# A helical minibinder on the surface of a C2 domain-containing protein

The surface covered by this binder was made of several strands, their neighbouring loops and a short helix, with exposed hydrophobic side chains lying among charged ones. It belonged to a C2 domain-containing protein from Brassiceae, and the sequence shown may be only one domain of that protein.

Target sequence: MDAEGKAEGKRVQEAASTELVVDIYQGFTIDERDLTQPSKDPGYYRVLVWIDGKDVHGTKVVKSFVGFHQFNERLVIDLHSFDYKYIYIELQRGACFKDPGTSNGTVVMGRAKIRLPPWNSCNKFAFKANLIGLNSDPCVVAKGYLNVSMYLHRYRA

Starting binder, 84 residues: SEDDLTPEEKEEHRRLFRRLIRLLKRMVREEARALGRELTRREVVRILRDALVAVVSSSDNEIVGEAVVEKFKPTVRKLLERYS

Modelled complex:
């Protein structure tokens, strides 16, 4: 009785591990201060990605001029449940991002809330994610963007 | 990436970006005047930032010139309304 993968085929899905593969490519953000007193000094930027806040993944810090960012980095996030709907992305600017565990002087440039690929999909989804300002920005417009792609990767454990 | 650019290429990128900012700032002020709006400096900067993001995110290539910026006049007007 191989019919049901669904009812009892859960064993196959439970035996396989599922990862979300997120590639962060380019981005753009700009601060109001950069428009009033442009600096020739670079800014330092990092992207954080999470699903439930307990497992936060981050890119390396990149050095950027004029607000254009080149991350070009892959993040791999273990998926522990079928209940996930969204992934959250946050782009940060900081003076130098001391490690580990400190973010003094960090400014959140914007966030995105993106629907995960369908659980049964193996397709790669590429898009430009709009970064929205923090906390009740009365104008809901993009404050920047990130070029990203993502897909689900399954493998046997 | 910008780290792979020569000093001359980096300066050209900065020059073009500053020109884009000047063109957009002019448009923001012209559209505000056409709507009878008086803007504070902070409002100009905020609207300029959001307009700049819109232009950059829509332009996949090419040097952004006055003709391209002109296409964003409706966007600037919407921003002026939203920040009023």
């Amino acid at each position: 009785m191989d019919a049901e993968g669904k009812a009892e085929g859960k064993r196959v899905q439970e035996a396989a591990s599922t990862e979300l593969v997120v590639d962060i490519y380019q981005g753009f953000t700009i601060d109001e201060r950069d428009l009033t007193q442009p600096s020739k000094d670079p800014g330092y930027y990092r992207v954080l990605v999470w699903i439930d806040g307990k497992d936060v993944h981050g890119t390396k810090v990149v050095k950027s001029f004029v607000g254009f960012h080149q991350f070009n980095e892959r993040l791999v996030i273990d998926l522990h449940s079928f209940d996930y709907k969204y992934i959250y992305i946050e782009l940060q600017r900081g003076a130098c991002f001391k490690d580990p565990g400190t973010s003094n002087g960090t400014v959140v440039m914007g966030r995105a809330k993106i629907r995960l690929p369908p659980w049964n999909s193996c397709n790669k989804f590429a898009f430009k994610a709009n970064l929205i300002g923090l906390n009740s920005d009365p104008c809901v417009v993009a404050k920047g963007y990130l070029n990203v792609s993502m897909y689900l990767h399954r493998y046997r454990a | 990436s910008e780290d792979d650019l020569t000093p001359e290429e980096k300066e050209e990128h900065r020059r073009l970006f500053r020109r884009l900012i000047r063109l957009l700032k002019r448009m923001v002020r012209e559209e505000a005047r056409a709507l009878g709006r008086e803007l504070t400096r902070r409002e100009v900067v905020r609207i300029l930032r959001d307009a700049l993001v819109a232009v950059v995110s829509s332009s996949d290539n090419e040097i952004v010139g006055e003709a391209v910026v002109e296409k964003f006049k409706p966007t600037v007007r919407k921003l002026l309304e939203r920040y009023s």

Every structure and change in binding described here was predicted by computation, and none was observed in an experiment.

At the start, the binder's helix 2 supplied most of the interface. Its Val45, Leu48, Leu52, Val53 and Val56 covered a hydrophobic patch that included the target's Phe28, Ile30, Leu35 and Phe68, while binder Asp60 formed a salt bridge with target Lys128. Each step applied mutations to the working design, meaning the best binder up to that point.

## The hydrophobic patch and the loop after helix 2

Step 1 changed serine 1 to alanine, leucine 48 to arginine and leucine 79 to histidine. The predicted interface was far worse than that of the starting design. The variant could not be placed reliably on the target. Binder Leu48 had rested on target Leu35, whereas Ser1 and Leu79 had made little or no contact. A charge forced against a hydrophobic surface was a plausible cause, although the mutations were not tested separately.

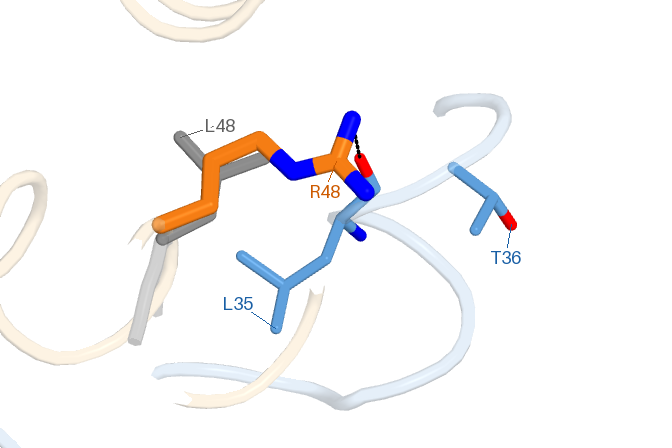
Leucine 48 to arginine near target Leu35 and Thr36, with the old side chain in gray, the new one in orange and target residues in blue. Dashes in these pictures mark polar contacts in a single prediction; the text follows the consensus of the predictions, so the two can differ.

Step 2 changed serine 59 to threonine. All told, the variant was predicted to bind more strongly, and it became the working design. Binder Ser59 had made no lasting contact, but Thr59 formed a backbone hydrogen bond with target Lys128. The binder also shifted: its Glu62 reached target Phe68 and Gln70, while its Phe17 left target Phe28, Ile30 and Val66. Threonine's branched side chain may have favored a loop shape that presented the backbone better.

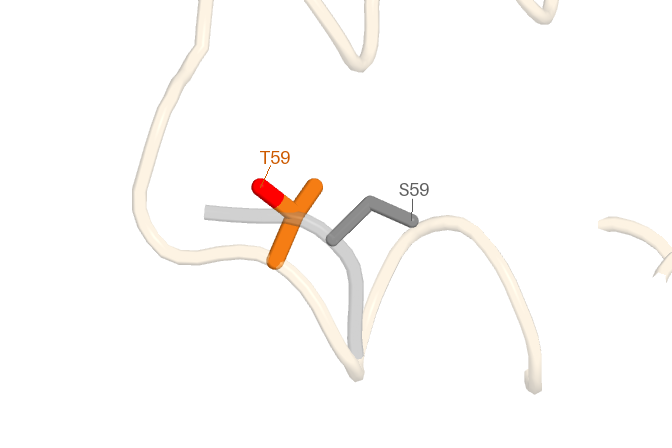
Serine 59 to threonine, with no target residue near enough to be drawn.

Step 3 changed arginine 42 to lysine, threonine 59 to glutamate and glutamate 70 to isoleucine. These mutations greatly weakened the computed affinity and were dropped. No dependable bound arrangement emerged. Binder Arg42 and Glu70 had only grazed target Glu32 and Val66, respectively, so disturbing the loop at Thr59 was one possible cause, but an unproven one.

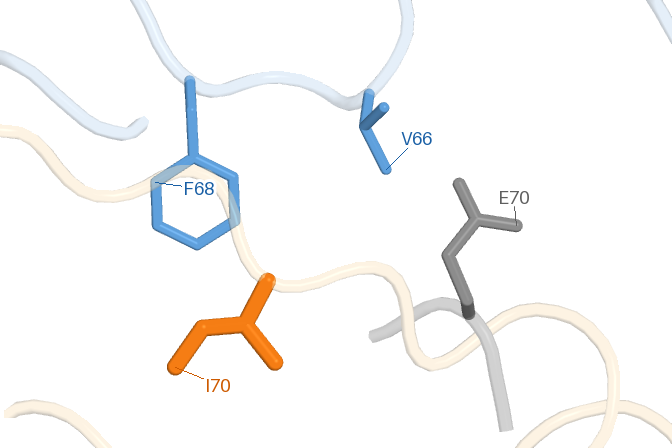
Glutamate 70 to isoleucine near target Val66 and Phe68, with the variant laid onto the earlier design's pose.

## Helix 3 and the middle of helix 2

Step 4 changed glutamate 66 to arginine. Predicted affinity improved, and the mutation was kept. Like the glutamate, binder Arg66 lay against target Phe68, but it also donated a hydrogen bond to the backbone of target Phe65. Elsewhere, binder Lys73 gained a bond to the backbone of target Asp34. Arginine probably suited this site because it can lie along an aromatic ring while its tip reaches a backbone carbonyl.

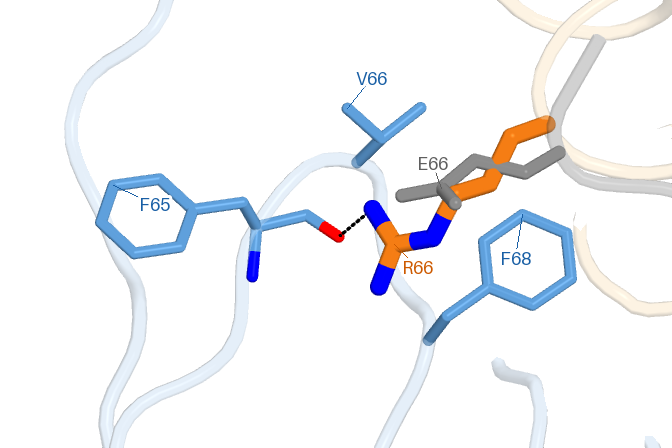
Glutamate 66 to arginine beside target Phe65, Val66 and Phe68.

Step 5 changed arginine 49 to glutamine, glutamate 62 to proline and lysine 73 to leucine. According to the model, this probably enhanced recognition of the target, and all three were carried forward. Binder Arg49 had sat near another positive charge, target Lys143. Neutral Gln49 removed that pairing and hydrogen-bonded to the backbones of target Ile30 and Ala142.

Binder Leu73 exchanged the lysine's hydrogen bond for nonpolar contact with target Leu35 and Pro38. Binder Pro62 lost the glutamate's bond to target Gln70 and only brushed Phe68. Meanwhile, binder Arg42 gained a salt bridge with target Asp137, and binder Arg46 met target Cys139. No single mutation could be given the credit.

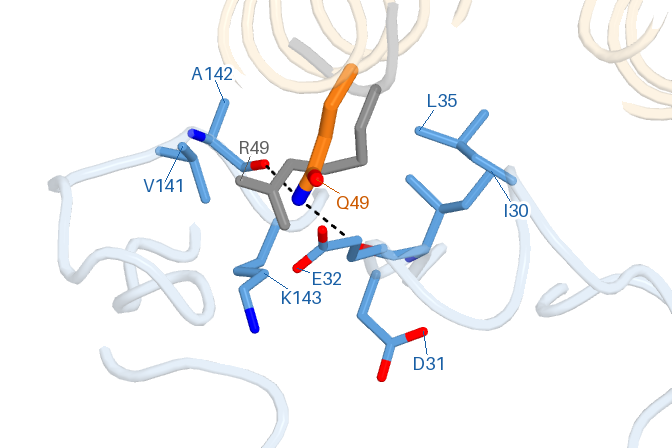
Arginine 49 to glutamine among target Ile30, Asp31, Leu35, Val141, Ala142 and Lys143.

Step 6 changed arginine 66 to methionine. The modelled complex was greatly destabilized, so arginine stayed. Both side chains touched target Phe68, by then the arginine's only steady partner, so the local contacts did not explain the result. Farther away, binder Arg42 and Arg46 lost their contacts with target Asp137 and Cys139, perhaps reflecting a change in how the binder sat.

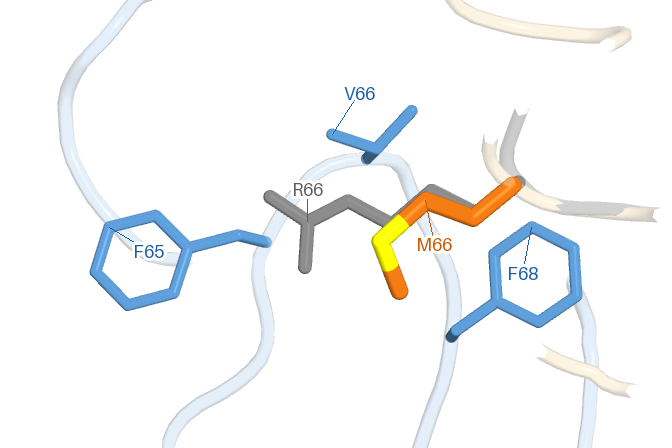
Arginine 66 to methionine beside target Phe65, Val66 and Phe68.

Step 7 changed arginine 66 to phenylalanine, glutamate 70 to arginine and valine 76 to glutamate. The computed interface was much poorer than the working design's, and the variant was discarded. The original residues had touched target Phe68, Val66 and Leu35, respectively, but the variant's position was too uncertain to assign contacts. Losing the arginine or bringing a carboxylate up to target Leu35 could each have contributed.

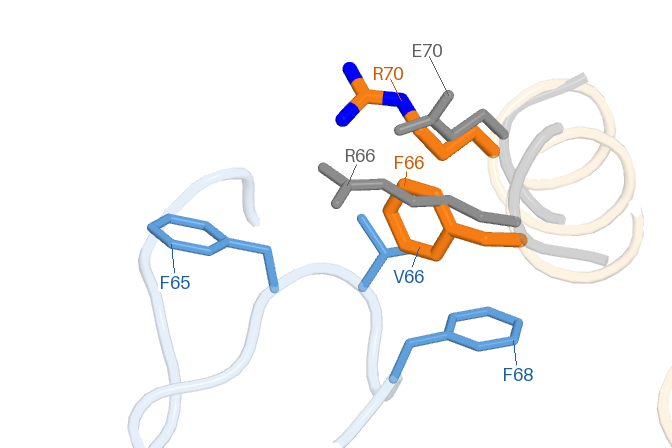
Arginine 66 to phenylalanine and glutamate 70 to arginine near target Phe65, Val66 and Phe68, with the variant laid onto the earlier design's pose.

Step 8 changed arginine 42 to lysine, glutamine 49 to isoleucine and proline 62 to arginine. Overall, the variant was expected to bind more weakly and was not kept. Binder Ile49 still lay against target Asp31 and Leu35, but its hydrocarbon side chain could not reproduce glutamine's hydrogen bonds. Binder Lys42 lacked the salt bridge to target Asp137. Binder Arg62 added bonds to the backbones of target Gly27 and His69, which apparently did not make up for the losses.

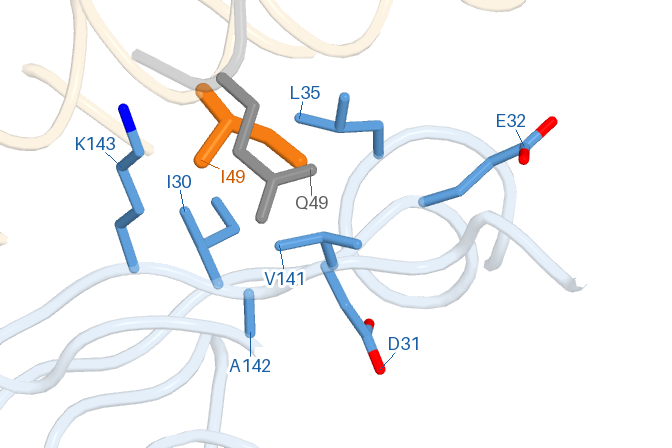
Glutamine 49 to isoleucine among target Ile30, Asp31, Leu35, Val141, Ala142 and Lys143.

## Around the target's Lys128 and Phe68

Step 9 changed serine 57 to phenylalanine. This sharply weakened the predicted affinity, and serine was retained. Binder Phe57 preserved the backbone bond to target Lys128 and added packing against target Lys128, Asn130 and Tyr145. However, binder Arg42, Arg46 and Gln49 each lost a contact farther along helix 2. The bulky ring may have gained its local contacts at the expense of the fit of the whole helix.

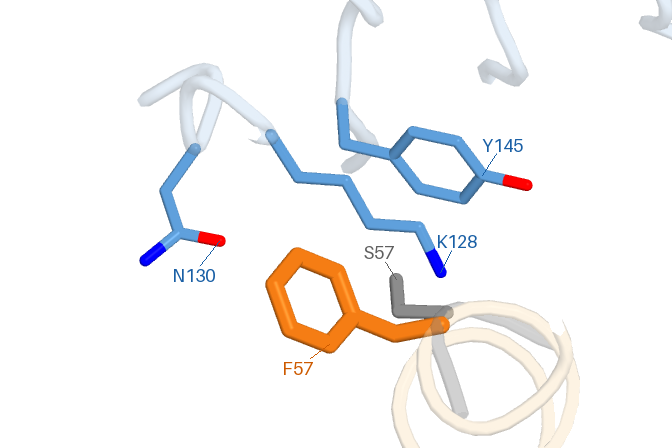
Serine 57 to phenylalanine beside target Lys128, Asn130 and Tyr145.

Step 10 changed threonine 59 to isoleucine, proline 62 to aspartate and glutamate 70 to proline. Computed affinity declined steeply, and the working design stood. Binder Ile59 kept the backbone bond to target Lys128, binder Asp62 gained a hydrogen bond to target Asn147, and binder Pro70 still touched target Val66. These contacts offered no explanation. Proline lacks the amide hydrogen needed within a helix, so strain at position 70 was one possibility.

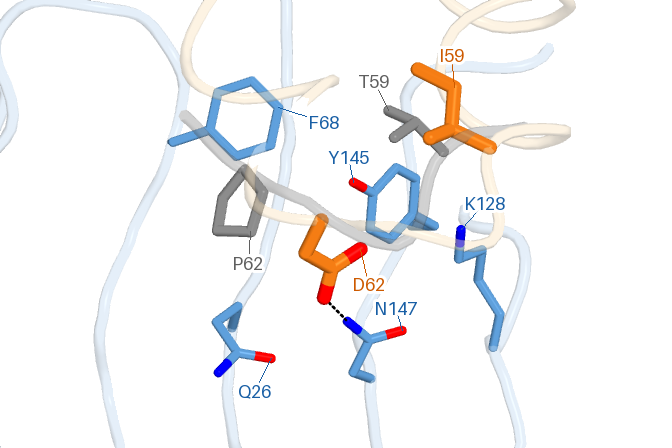
Proline 62 to aspartate and threonine 59 to isoleucine near target Gln26, Phe68, Lys128, Tyr145 and Asn147.

Step 11 changed arginine 66 to alanine. The model suggested severely impaired recognition, and the mutation was rejected. Binder Ala66 no longer reached target Phe68. Since methionine had reached that ring and also fared poorly, arginine's charge or hydrogen-bonding tip probably mattered as well as its length.

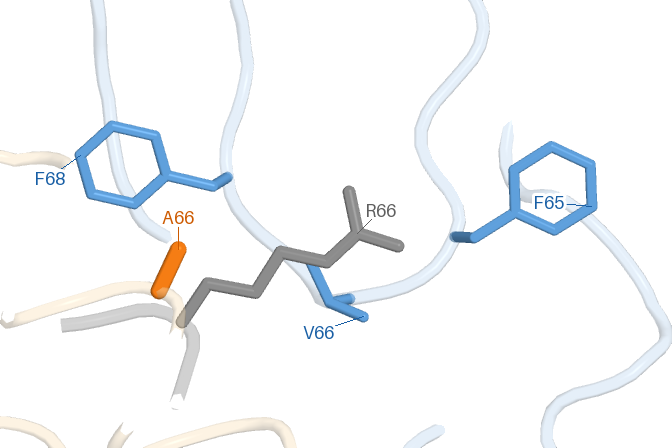
Arginine 66 to alanine beside target Phe65, Val66 and Phe68.

## Helix 2 along the target's Asp137 to Gly144

Step 12 changed arginine 46 to glutamate, valine 53 to isoleucine and arginine 66 to valine. The predicted outcome was a far less stable complex, so none was kept. Binder Glu46 gave up the arginine's packing against target Cys139 and Val141. Binder Ile53 reached target Phe28 and Ile30 but left Ala142, and binder Val66 touched target Val66 and Phe68 without offering a polar tip. Any of the three could have been costly.

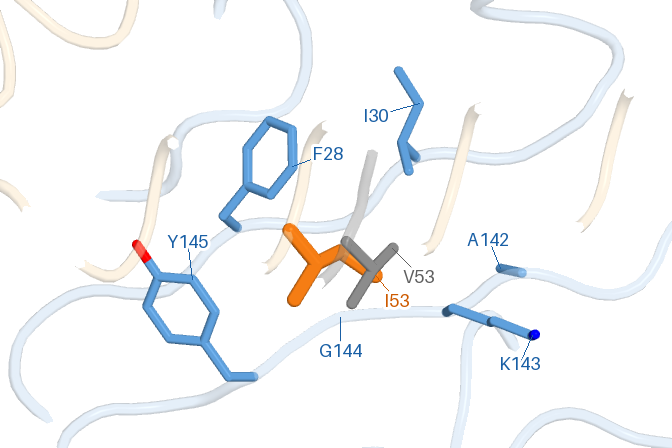
Valine 53 to isoleucine among target Phe28, Ile30, Ala142, Lys143, Gly144 and Tyr145.

Step 13 changed arginine 42 to lysine alone. The predicted interface was about as good as that of the working design, which stayed in place. Binder Lys42 still touched target Asp137 but formed no salt bridge, and binder Arg46 lost contact with target Cys139. Both interactions therefore seemed dispensable, and their loss alone was unlikely to explain earlier declines. The result also pointed toward the other mutations in steps 3 and 8.

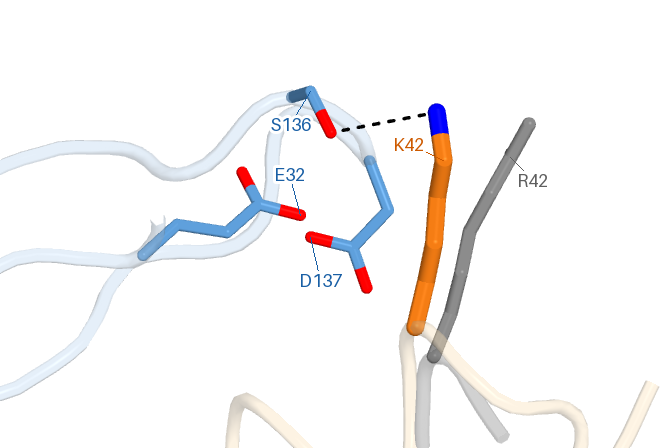
Arginine 42 to lysine near target Glu32, Ser136 and Asp137.

Step 14 changed valine 53 to leucine. The variant was predicted to bind far more weakly, and valine remained. Binder Val53 had fitted against target Ala142 and Gly144. Leucine left Ala142 and reached target Phe28 and Lys143, while binder Val45 came away from target Thr36. Small target residues let a helix approach closely, so a larger side chain probably disturbed that fit, as isoleucine may have done in step 12.

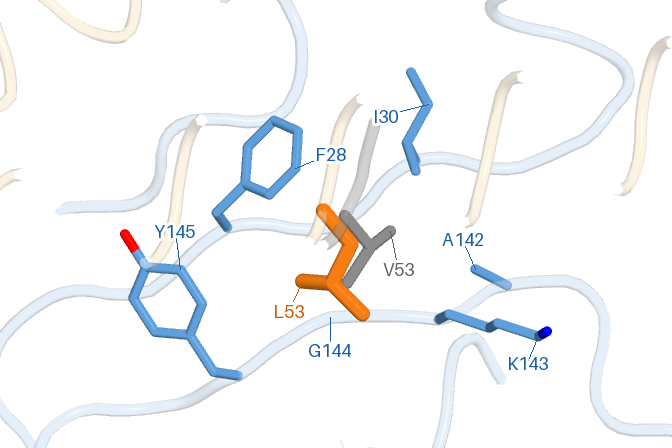
Valine 53 to leucine among target Phe28, Ile30, Ala142, Lys143, Gly144 and Tyr145.

Step 15 changed arginine 46 to alanine. This greatly reduced the modelled affinity and was not adopted. Binder Arg46 had lain across target Cys139 and Val141, whereas alanine made no consistent contact, and binder Gln49 also lost packing against target Asp31 and Val141. The long arginine side chain probably covered this surface in a way that neither alanine nor the earlier glutamate could.

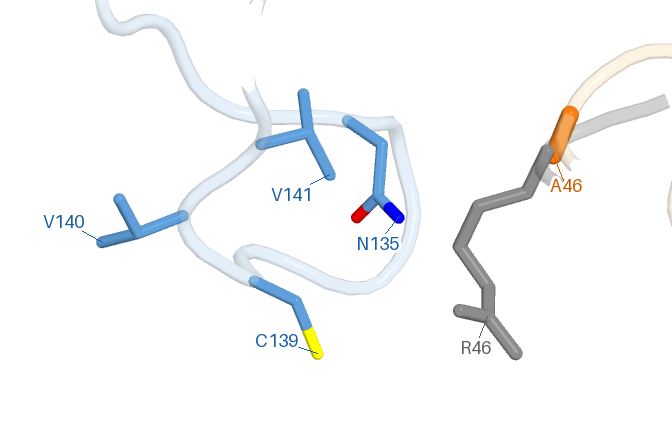
Arginine 46 to alanine near target Asn135, Cys139, Val140 and Val141.

## The whole interface

The best design overall came from step 5, and its confidently modelled interface was predicted to be far better than the starting one. It carried serine 59 to threonine, glutamate 66 to arginine, arginine 49 to glutamine, glutamate 62 to proline and lysine 73 to leucine.

Final binder: SEDDLTPEEKEEHRRLFRRLIRLLKRMVREEARALGRELTRREVVRILQDALVAVVSSTDNPIVGRAVVEKFLPTVRKLLERYS

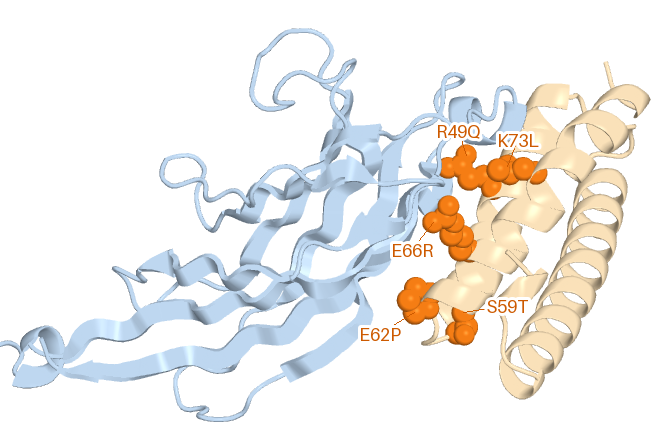
The final complex, with the target in pale blue, the binder in pale orange and side chains that differ from the start as orange spheres.

On the binder's helix 2, the predictions favored a long arginine at 46 over target Val141, a compact valine at 53 against target Ala142 and Gly144, and a small serine at 57. They also favored a neutral, hydrogen-bonding glutamine at 49, although that position was never changed alone. In the following loop they preferred threonine to serine at 59, which joined binder Ser57 and Asp60 in holding target Lys128.

On helix 3, the predictions favored arginine at 66 beside target Phe68. Nonpolar side chains covered the rest of the hydrophobic patch, with binder Val56 and Val69 on target Phe28 and Phe68, and binder Leu73 and Val76 on target Leu35.

The predictions argued against added bulk at binder positions 53 and 57 and against replacing the arginines at 46 and 66. Less certainly, they disfavored charges at 48 and 76, facing target Leu35, and proline in the middle of helix 3. Overall, they favored side chains sized to the surface and hydrogen bonds involving the backbone over extra packing alone.